Scientist: Which surface of this thioredoxin from Clupeocephala does the nanobody cover? Here are the sequences, each numbered sequentially along its chain rather than by an antibody scheme.

Target: MIIVIEDKASFESNLKNAGNRLVVVDFTATWCGPCQIIAPFFKALSENPDNKNVVFLKVDVDEAADVAALCGISCMPTFYFYKAGQKINEFAGSNKEKLEQFIINLR

Starting binder: DVQLVESGGGLVQPGGSLRLSCAASGFTSSIITQGWFRQAPGKEREFIGAIHVRNLLAWYAYSEKGRFTISRDNSKNTLYLQMNSLRPEDTAVYYCAAYTRDIYTGEIEYYWGQGTLVTVSS

Backbone model:
């Protein structure tokens, strides 16, 4: 299940509440073509039983601009990976294989 | 009443630079984000990047990283695209767009300019 982040407070709360679980953040925008191409795959990963202990967050940079600014986002799509409130990895680009591999390695 | 007017297109040699402008007028809804797109002959329109109007944070399609810079002068209500190291494959019609939200209904609306042609050729 994907949790939609609307502001900085919700973002920080979700990072804290995840504890030691992997948190994957999709920084996206509606009018970003590559973002929309990978979005169904991100949703499918969030619904995969192997990822039941992974928290999936979506940040729309047009709707949650304070979060995008906080994180210094400069290109999209961008994926951030957190554990215990700390960013432990990231990458940019619409690369399904890389997204899945990072989740497998970090979960 | 609502207008997005691109300018600055033209013929430029490979390796050259060009700055496109987009003047916005007539908007009563808040513009959240403005963006640049392009459409080369026989291709689909592709996203280049966008800038959030309030905080001036710019972001780009990953494939466009490096040569293009988006900025906005909020005092002139004008969006810019700085294009450097231009190549023949950058030849396209370049479009300005605005992403708005109606303050009463919450509905998202997109507005498009008419486009400005950039030709990169020796």
């Amino acid at each position: 299940m994907i949790i939609v982040i609307e502001d900085k407070a919700s973002f920080e709360s979700n990072l804290k509440n995840a504890g030691n679980r992997l948190v994957v953040v999709d920084f996206t925008a509606t009018w970003c073509g590559p973002c929309q191409i990978i979005a169904p795959f991100f949703k499918a990963l969030s619904e995969n039983p192997d990822n039941k202990n992974v928290v999936f967050l979506k940040v729309d940079v047009d709707e949650a601009a304070d979060v995008a600014a906080l994180c210094g986002i400069s290109c999209m799509p961008t994926f951030y990976f957190y554990k215990a409130g700390q960013k432990i990895n990231e990458f940019a680009g619409s690369n399904k294989e890389k997204l899945e591999q990072f989740i497998i390695n970090l979960r | 009443d609502v207008q997005l007017v691109e300018s600055g297109g033209g013929l430029v040699q490979p390796g050259g630079s060009l700055r496109l402008s987009c003047a916005a007028s007539g908007f009563t809804s808040s513009i959240i984000t403005q963006g640049w797109f392009r459409q080369a002959p026989g291709k689909e329109r592709e996203f280049i990047g966008a800038i959030h109007v309030r905080n001036l944070l710019a972001w780009y399609a990953y494939s466009e990283k490096g040569r293009f810079t988006i900025s906005r002068d909020n005092s002139k209500n004008t969006l810019y695209l700085q294009m450097n190291s231009l190549r023949p494959e950058d030849t396209a019609v370049y479009y300005c767009a605005a992403y708005t939200r109606d303050i009463y209904t919450g509905e998202i609306e997109y507005y498009w300019g008419q486009g400005t042609l950039v030709t990169v050729s020796s």

Colleague: It covers a loop bearing target Trp31, an acidic patch at Asp62 and Glu63, the adjoining helix around Ala65 and Ala69, and a loop through Ser74 and Met76. All structures and binding outcomes here are computed predictions, with no measurement behind them.

Scientist: With the starting binder as the current lead, what do Gly35→Asp and Trp59→Leu do?

Colleague: Their predicted effect is negative. Gly35 in CDR1 grazes target Trp31, while Trp59 in CDR2 lies against target Val61, Ser74 and Met76. The variant has no reliable placement. Either a charge near the target's ring or the loss of the binder's broad indole could be responsible.

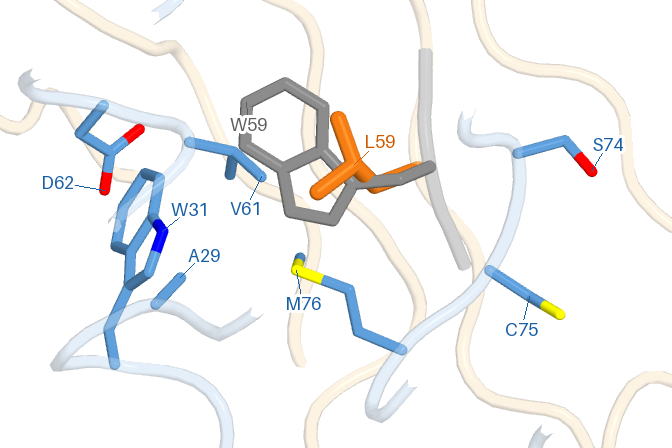
Trp59→Leu is overlaid on the earlier pose near target Val61, Ser74 and Met76, with the old side chain gray, the new one orange and target residues blue. Dashes in these pictures mark polar contacts in a single prediction; the description keeps to bonds found in a majority of the models.

Scientist: What about Ala98→Phe in CDR3?

Colleague: The predicted effect is negative. Ala98 only brushes target Trp31, and the variant's position is uncertain. A bulky ring might disturb the base of CDR3, but the contacts do not settle it.

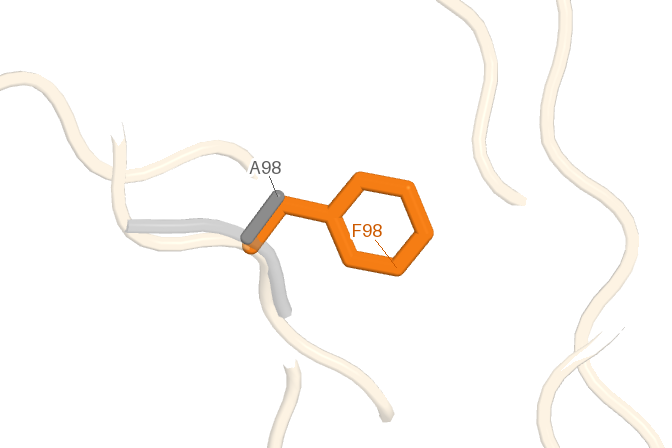
Ala98→Phe is shown with no target residue close enough to draw.

Scientist: And Asn55→Asp with Ala98→Gly?

Colleague: This step is also predicted to be negative. Asn55 in CDR2 lightly touches target Ala65 and Ala69, and the new contacts cannot be trusted. Aspartate may be unwelcome near an acidic surface, or glycine may loosen CDR3.

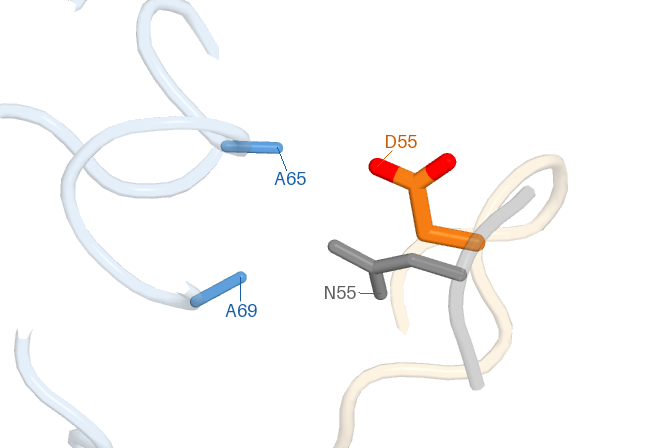
Asn55→Asp appears beside target Ala65 and Ala69.

Scientist: How do Leu57→Asn and Tyr110→Phe fare?

Colleague: The predicted effect is about neutral, so the lead stays. Leu57 in CDR2 rests on target Ala68 and Ala69, whereas asparagine only skims Ala69. In CDR3, Phe110 keeps tyrosine's contact with target Trp31, suggesting that the ring matters more than the hydroxyl. Elsewhere, binder Tyr62 loses its backbone hydrogen bond to target Met76.

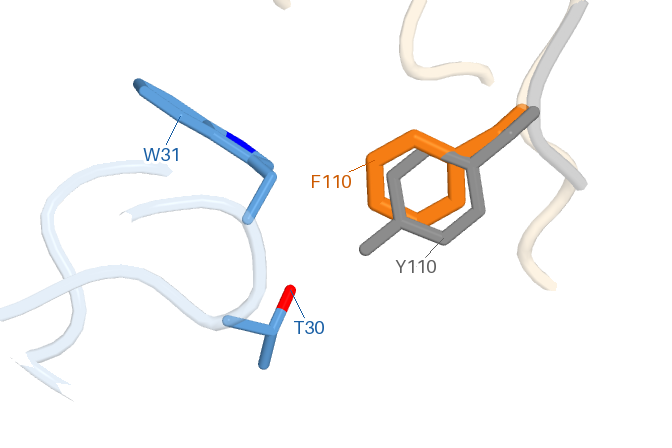
Tyr110→Phe is drawn with target Thr30 and Trp31.

Scientist: Suppose Tyr110→Phe comes with His52→Met instead?

Colleague: Then the predicted effect is negative. His52 in CDR2 sits against target Ala65, and no dependable pose emerges after the change. Since Phe110 is tolerated in the previous pairing, suspicion falls on exchanging histidine's compact ring for a flexible chain, though that substitution is not isolated.

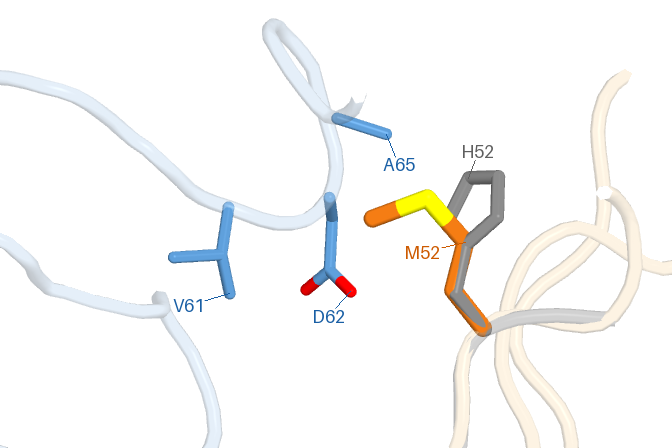
His52→Met is overlaid on the earlier pose near target Val61, Asp62 and Ala65.

Scientist: What happens with Ala50→Val and Ala97→Val?

Colleague: The pair has a negative predicted effect. These alanines, in CDR2 and CDR3, both touch target Trp31. The variant cannot be placed with confidence, but branched side chains plausibly take up room that the indole needs.

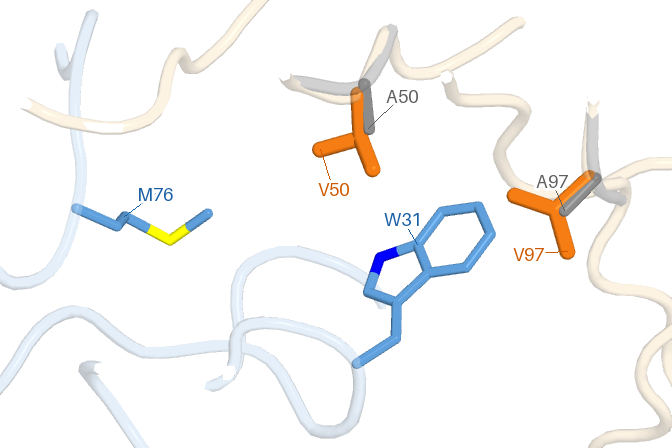
Ala50→Val and Ala97→Val are overlaid on the earlier pose with target Trp31 and Met76.

Scientist: And Tyr99→Arg in CDR3?

Colleague: Its predicted effect is positive, and this becomes the current lead. Tyrosine lies against target Trp31 and Asp62 and hydrogen-bonds to Glu63. Arginine preserves that packing and forms a salt bridge with Glu63. It probably suits this boundary because its long stem can cover the ring while its charged tip reaches the acid.

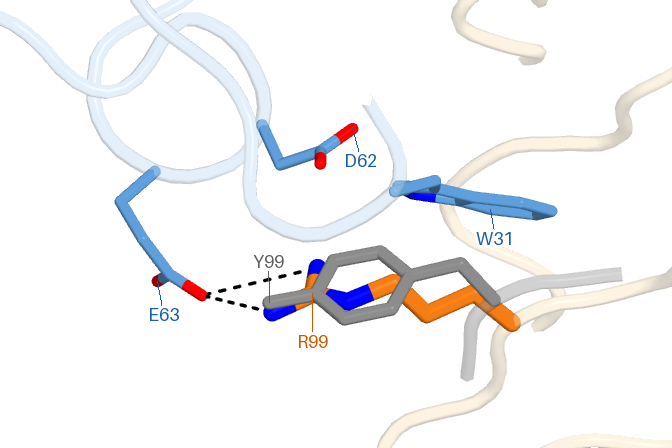
Tyr99→Arg is shown with target Trp31, Asp62 and Glu63.

Scientist: On that lead, what do Gly35→Asp and Asn55→Gly give?

Colleague: A strongly negative predicted effect. The original residues make only glancing contacts, Gly35 with target Trp31 and Asn55 with the target's helix, and the variant lacks a credible pose. Burying an acid could be costly, as could making CDR2 more flexible.

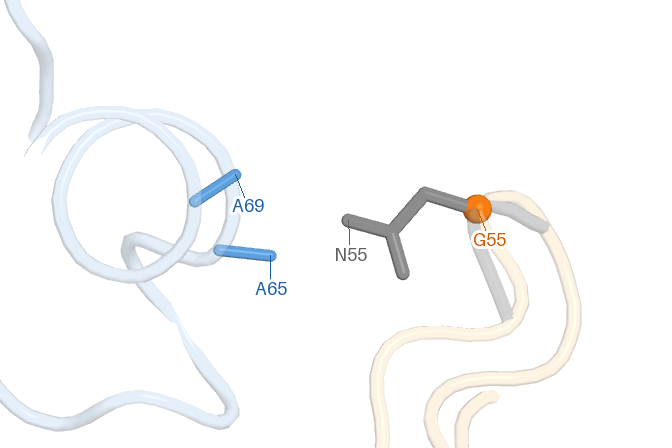
Asn55→Gly is overlaid on the earlier pose beside target Ala65 and Ala69.

Scientist: What of Arg99→Gln with Tyr110→Phe?

Colleague: The prediction is negative. Both original residues touch target Trp31, and Arg99 also pairs with target Glu63. The new arrangement is uncertain, but neutral glutamine cannot make that salt bridge, which is a likely cost.

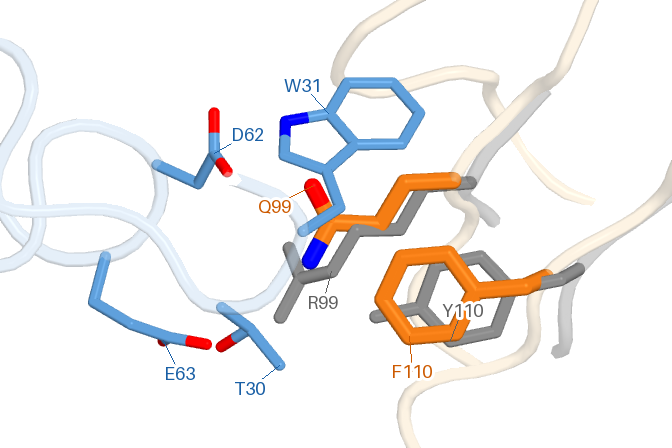
Arg99→Gln and Tyr110→Phe appear with target Trp31, Asp62 and Glu63.

Scientist: How about Gly35→Lys with Arg99→Lys?

Colleague: The predicted effect is strongly negative. No trustworthy pose shows whether Lys99 retains arginine's contacts. It does retain the charge, so I suspect the long, charged Lys35 crowds target Trp31, although losing arginine's broad tip may also matter.

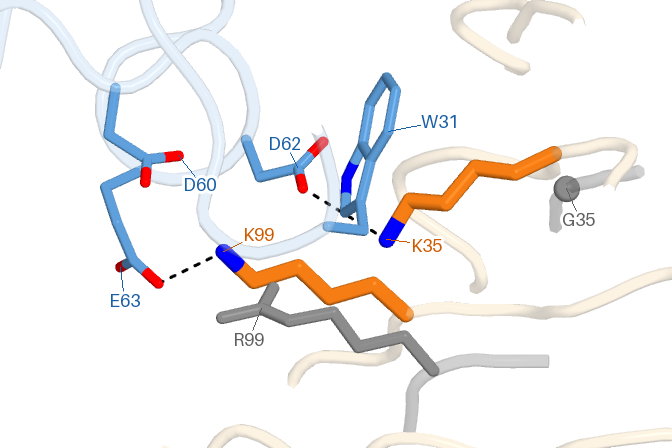
Arg99→Lys and Gly35→Lys are drawn with target Trp31, Asp60, Asp62 and Glu63.

Scientist: What follows from Thr33→Ser and Asn55→Thr?

Colleague: A positive predicted effect, and both are carried forward. In CDR1, Ser33 keeps threonine's hydrogen bond to target Asp62 with less packing, while Thr55 settles against target Ala65, which asparagine only grazes. Binder Ile32 now touches target Asp62, and salt bridges form from binder Arg54 to target Asp66 and from binder Arg99 to target Asp62. The loops may seat better, but neither substitution can take sole credit.

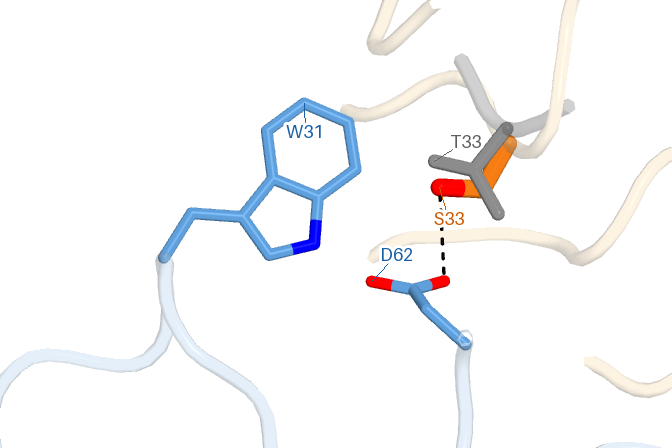
Thr33→Ser is shown beside target Trp31 and Asp62.

Scientist: And the neighbouring Ile32→Gln?

Colleague: This step is predicted to be positive and joins the lead. Isoleucine presses against target Asp62, whereas glutamine only brushes Asp62 and Glu63, so the contacts alone do not explain the gain. A polar amide may be more comfortable than a hydrocarbon beside these acids.

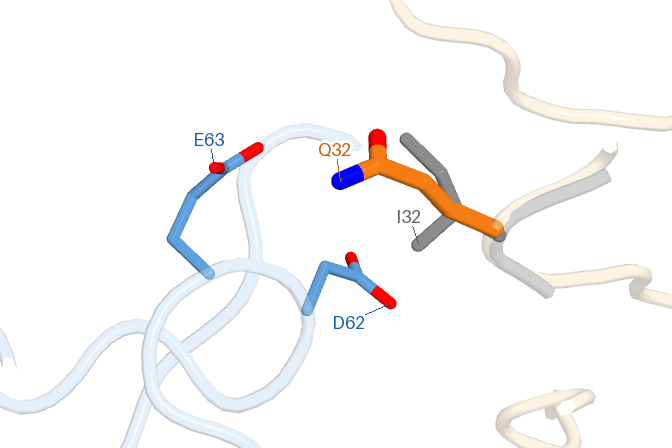
Ile32→Gln appears near target Asp62 and Glu63.

Scientist: What do Ser33→Lys and Tyr110→Trp do?

Colleague: Their predicted effect is strongly negative. In the current lead both positions touch target Trp31, and Ser33 hydrogen-bonds to target Asp62. The variant has no reliable placement. Both replacements are larger, so crowding may outweigh any attraction between lysine and the acids.

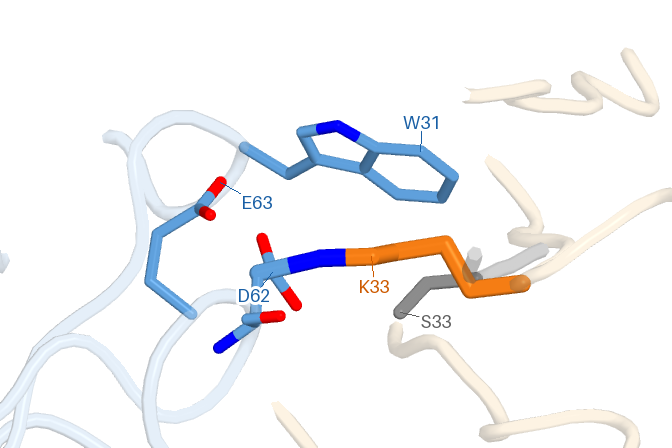
Ser33→Lys is drawn with target Trp31, Asp62 and Glu63.

Scientist: What about Arg99→Leu alone?

Colleague: It has a large negative predicted effect. Leucine still meets target Trp31 but loses the packing against Asp62 and the salt bridges to Asp62 and Glu63. This single substitution suggests that hydrophobic contact is insufficient here and that the side chain should also engage the acids.

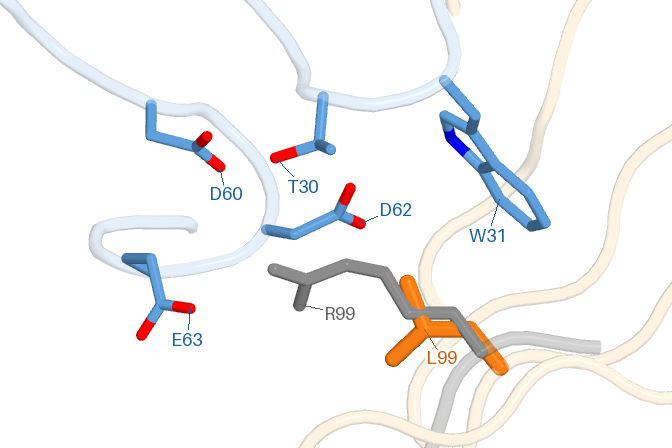
Arg99→Leu is shown with target Trp31, Asp62 and Glu63.

Scientist: And Leu57→Lys?

Colleague: Predicted binding is essentially unchanged, and the lead keeps leucine. Its packing against target Ala68 and Ala69 gives way to lysine's faint contact with Ala69. That hydrophobic contact therefore seems dispensable, unless the added charge compensates.

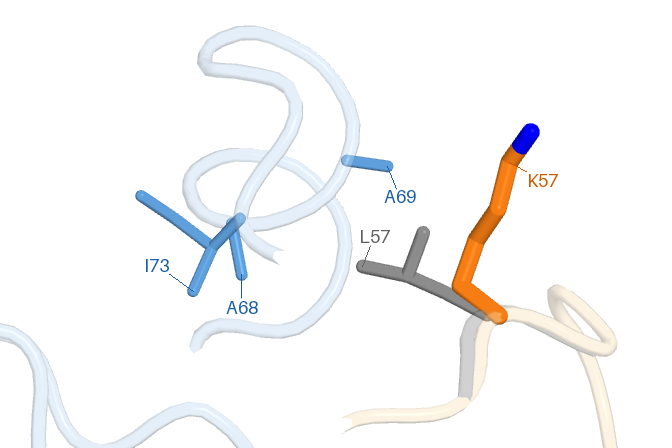
Leu57→Lys appears beside target Ala68, Ala69 and Ile73.

Scientist: How do Ser33→Asn and Trp59→Phe fare?

Colleague: The predicted effect is negative. Asn33 keeps the hydrogen bond to target Asp62. Phe59 retains target Val61 and Met76 but trades Asp62 and Ser74 for Ala68 and Ile73. Binder Phe47 gains target Met76, yet binder His52 loses target Asp62, binder Leu57 loses target Ala68, and binder Arg54 loses its salt bridge to target Asp66. Either substitution could be shifting CDR2 into a poorer fit.

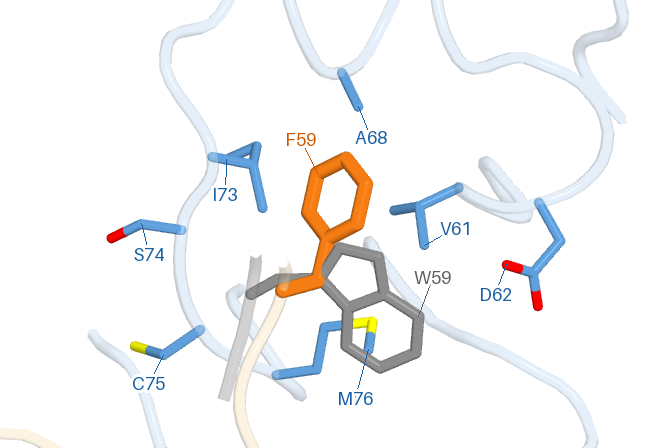
Trp59→Phe is drawn with target Val61, Ala68, Ile73 and Met76.

Scientist: What happens with Leu56→Arg and Leu57→Asn?

Colleague: The predicted effect is positive, and both are kept. Asn57 gives up target Ala68, stays against Ala69 and hydrogen-bonds to the backbone of Ile73. Binder Tyr62 gains target Cys75, while binder His52 loses target Asp62. Position 56 in CDR2 has no consistent target contact before or after. The new hydrogen bond may help, but Asn57 lacks it in the earlier, neutral pairing, so Arg56 or the intervening substitutions may matter too.

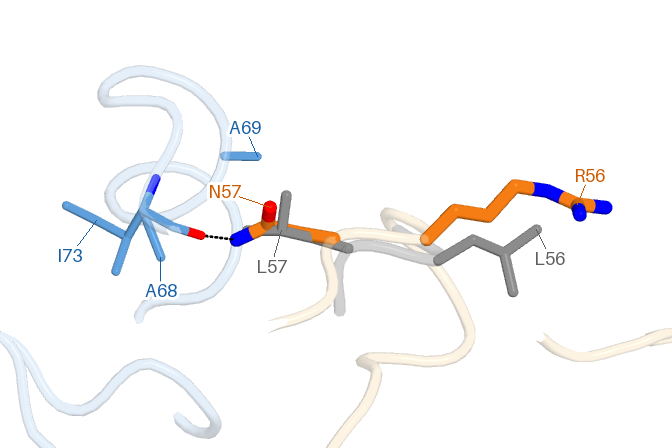
Leu57→Asn and Leu56→Arg are shown with target Ala68, Ala69 and Ile73.

Scientist: Which design comes out best overall?

Colleague: This one, carrying Ile32→Gln, Thr33→Ser, Asn55→Thr, Leu56→Arg, Leu57→Asn and Tyr99→Arg. It is predicted to be far better than the start, with a confidently modelled interface.

Final binder: DVQLVESGGGLVQPGGSLRLSCAASGFTSSIQSQGWFRQAPGKEREFIGAIHVRTRNAWYAYSEKGRFTISRDNSKNTLYLQMNSLRPEDTAVYYCAARTRDIYTGEIEYYWGQGTLVTVSS

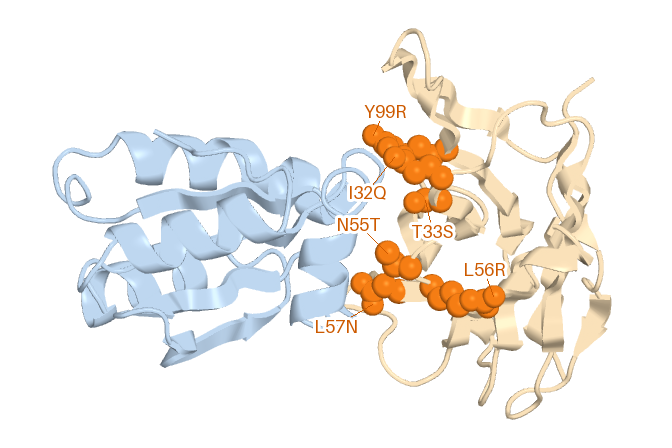
The whole final complex shows the target in pale blue and the binder in pale orange, with side chains that differ from the start as orange spheres.

Scientist: So what does this target want from a binder?

Colleague: The predictions favor a pocket for target Trp31, lined by the binder's aromatic Phe37 and Tyr110 and small Ser33, Gly35, Ala50 and Ala97. The acids beside it call for charged and polar partners. Binder Arg99 bridges to target Asp62 and Glu63, Arg101 to target Glu63, and Arg54 to target Asp66. Binder Ser33 and Gln32 hydrogen-bond to target Asp62, the glutamine through that residue's backbone.

Along the target's helix, they favor the binder's compact, polar His52, Thr55 and Asn57, though position 57 is tolerant. Binder Trp59 supplies a broad ring over target Val61, Ser74 and Met76, while binder framework residues Tyr60 and Tyr62 hold the Met76 loop through backbone hydrogen bonds.

The clearest thing to avoid is a purely hydrophobic residue at binder position 99. The predictions also disfavor a bulky ring at 98, added bulk or charge at the small pocket positions, and shrinking Trp59, though those last two lessons rest on paired substitutions.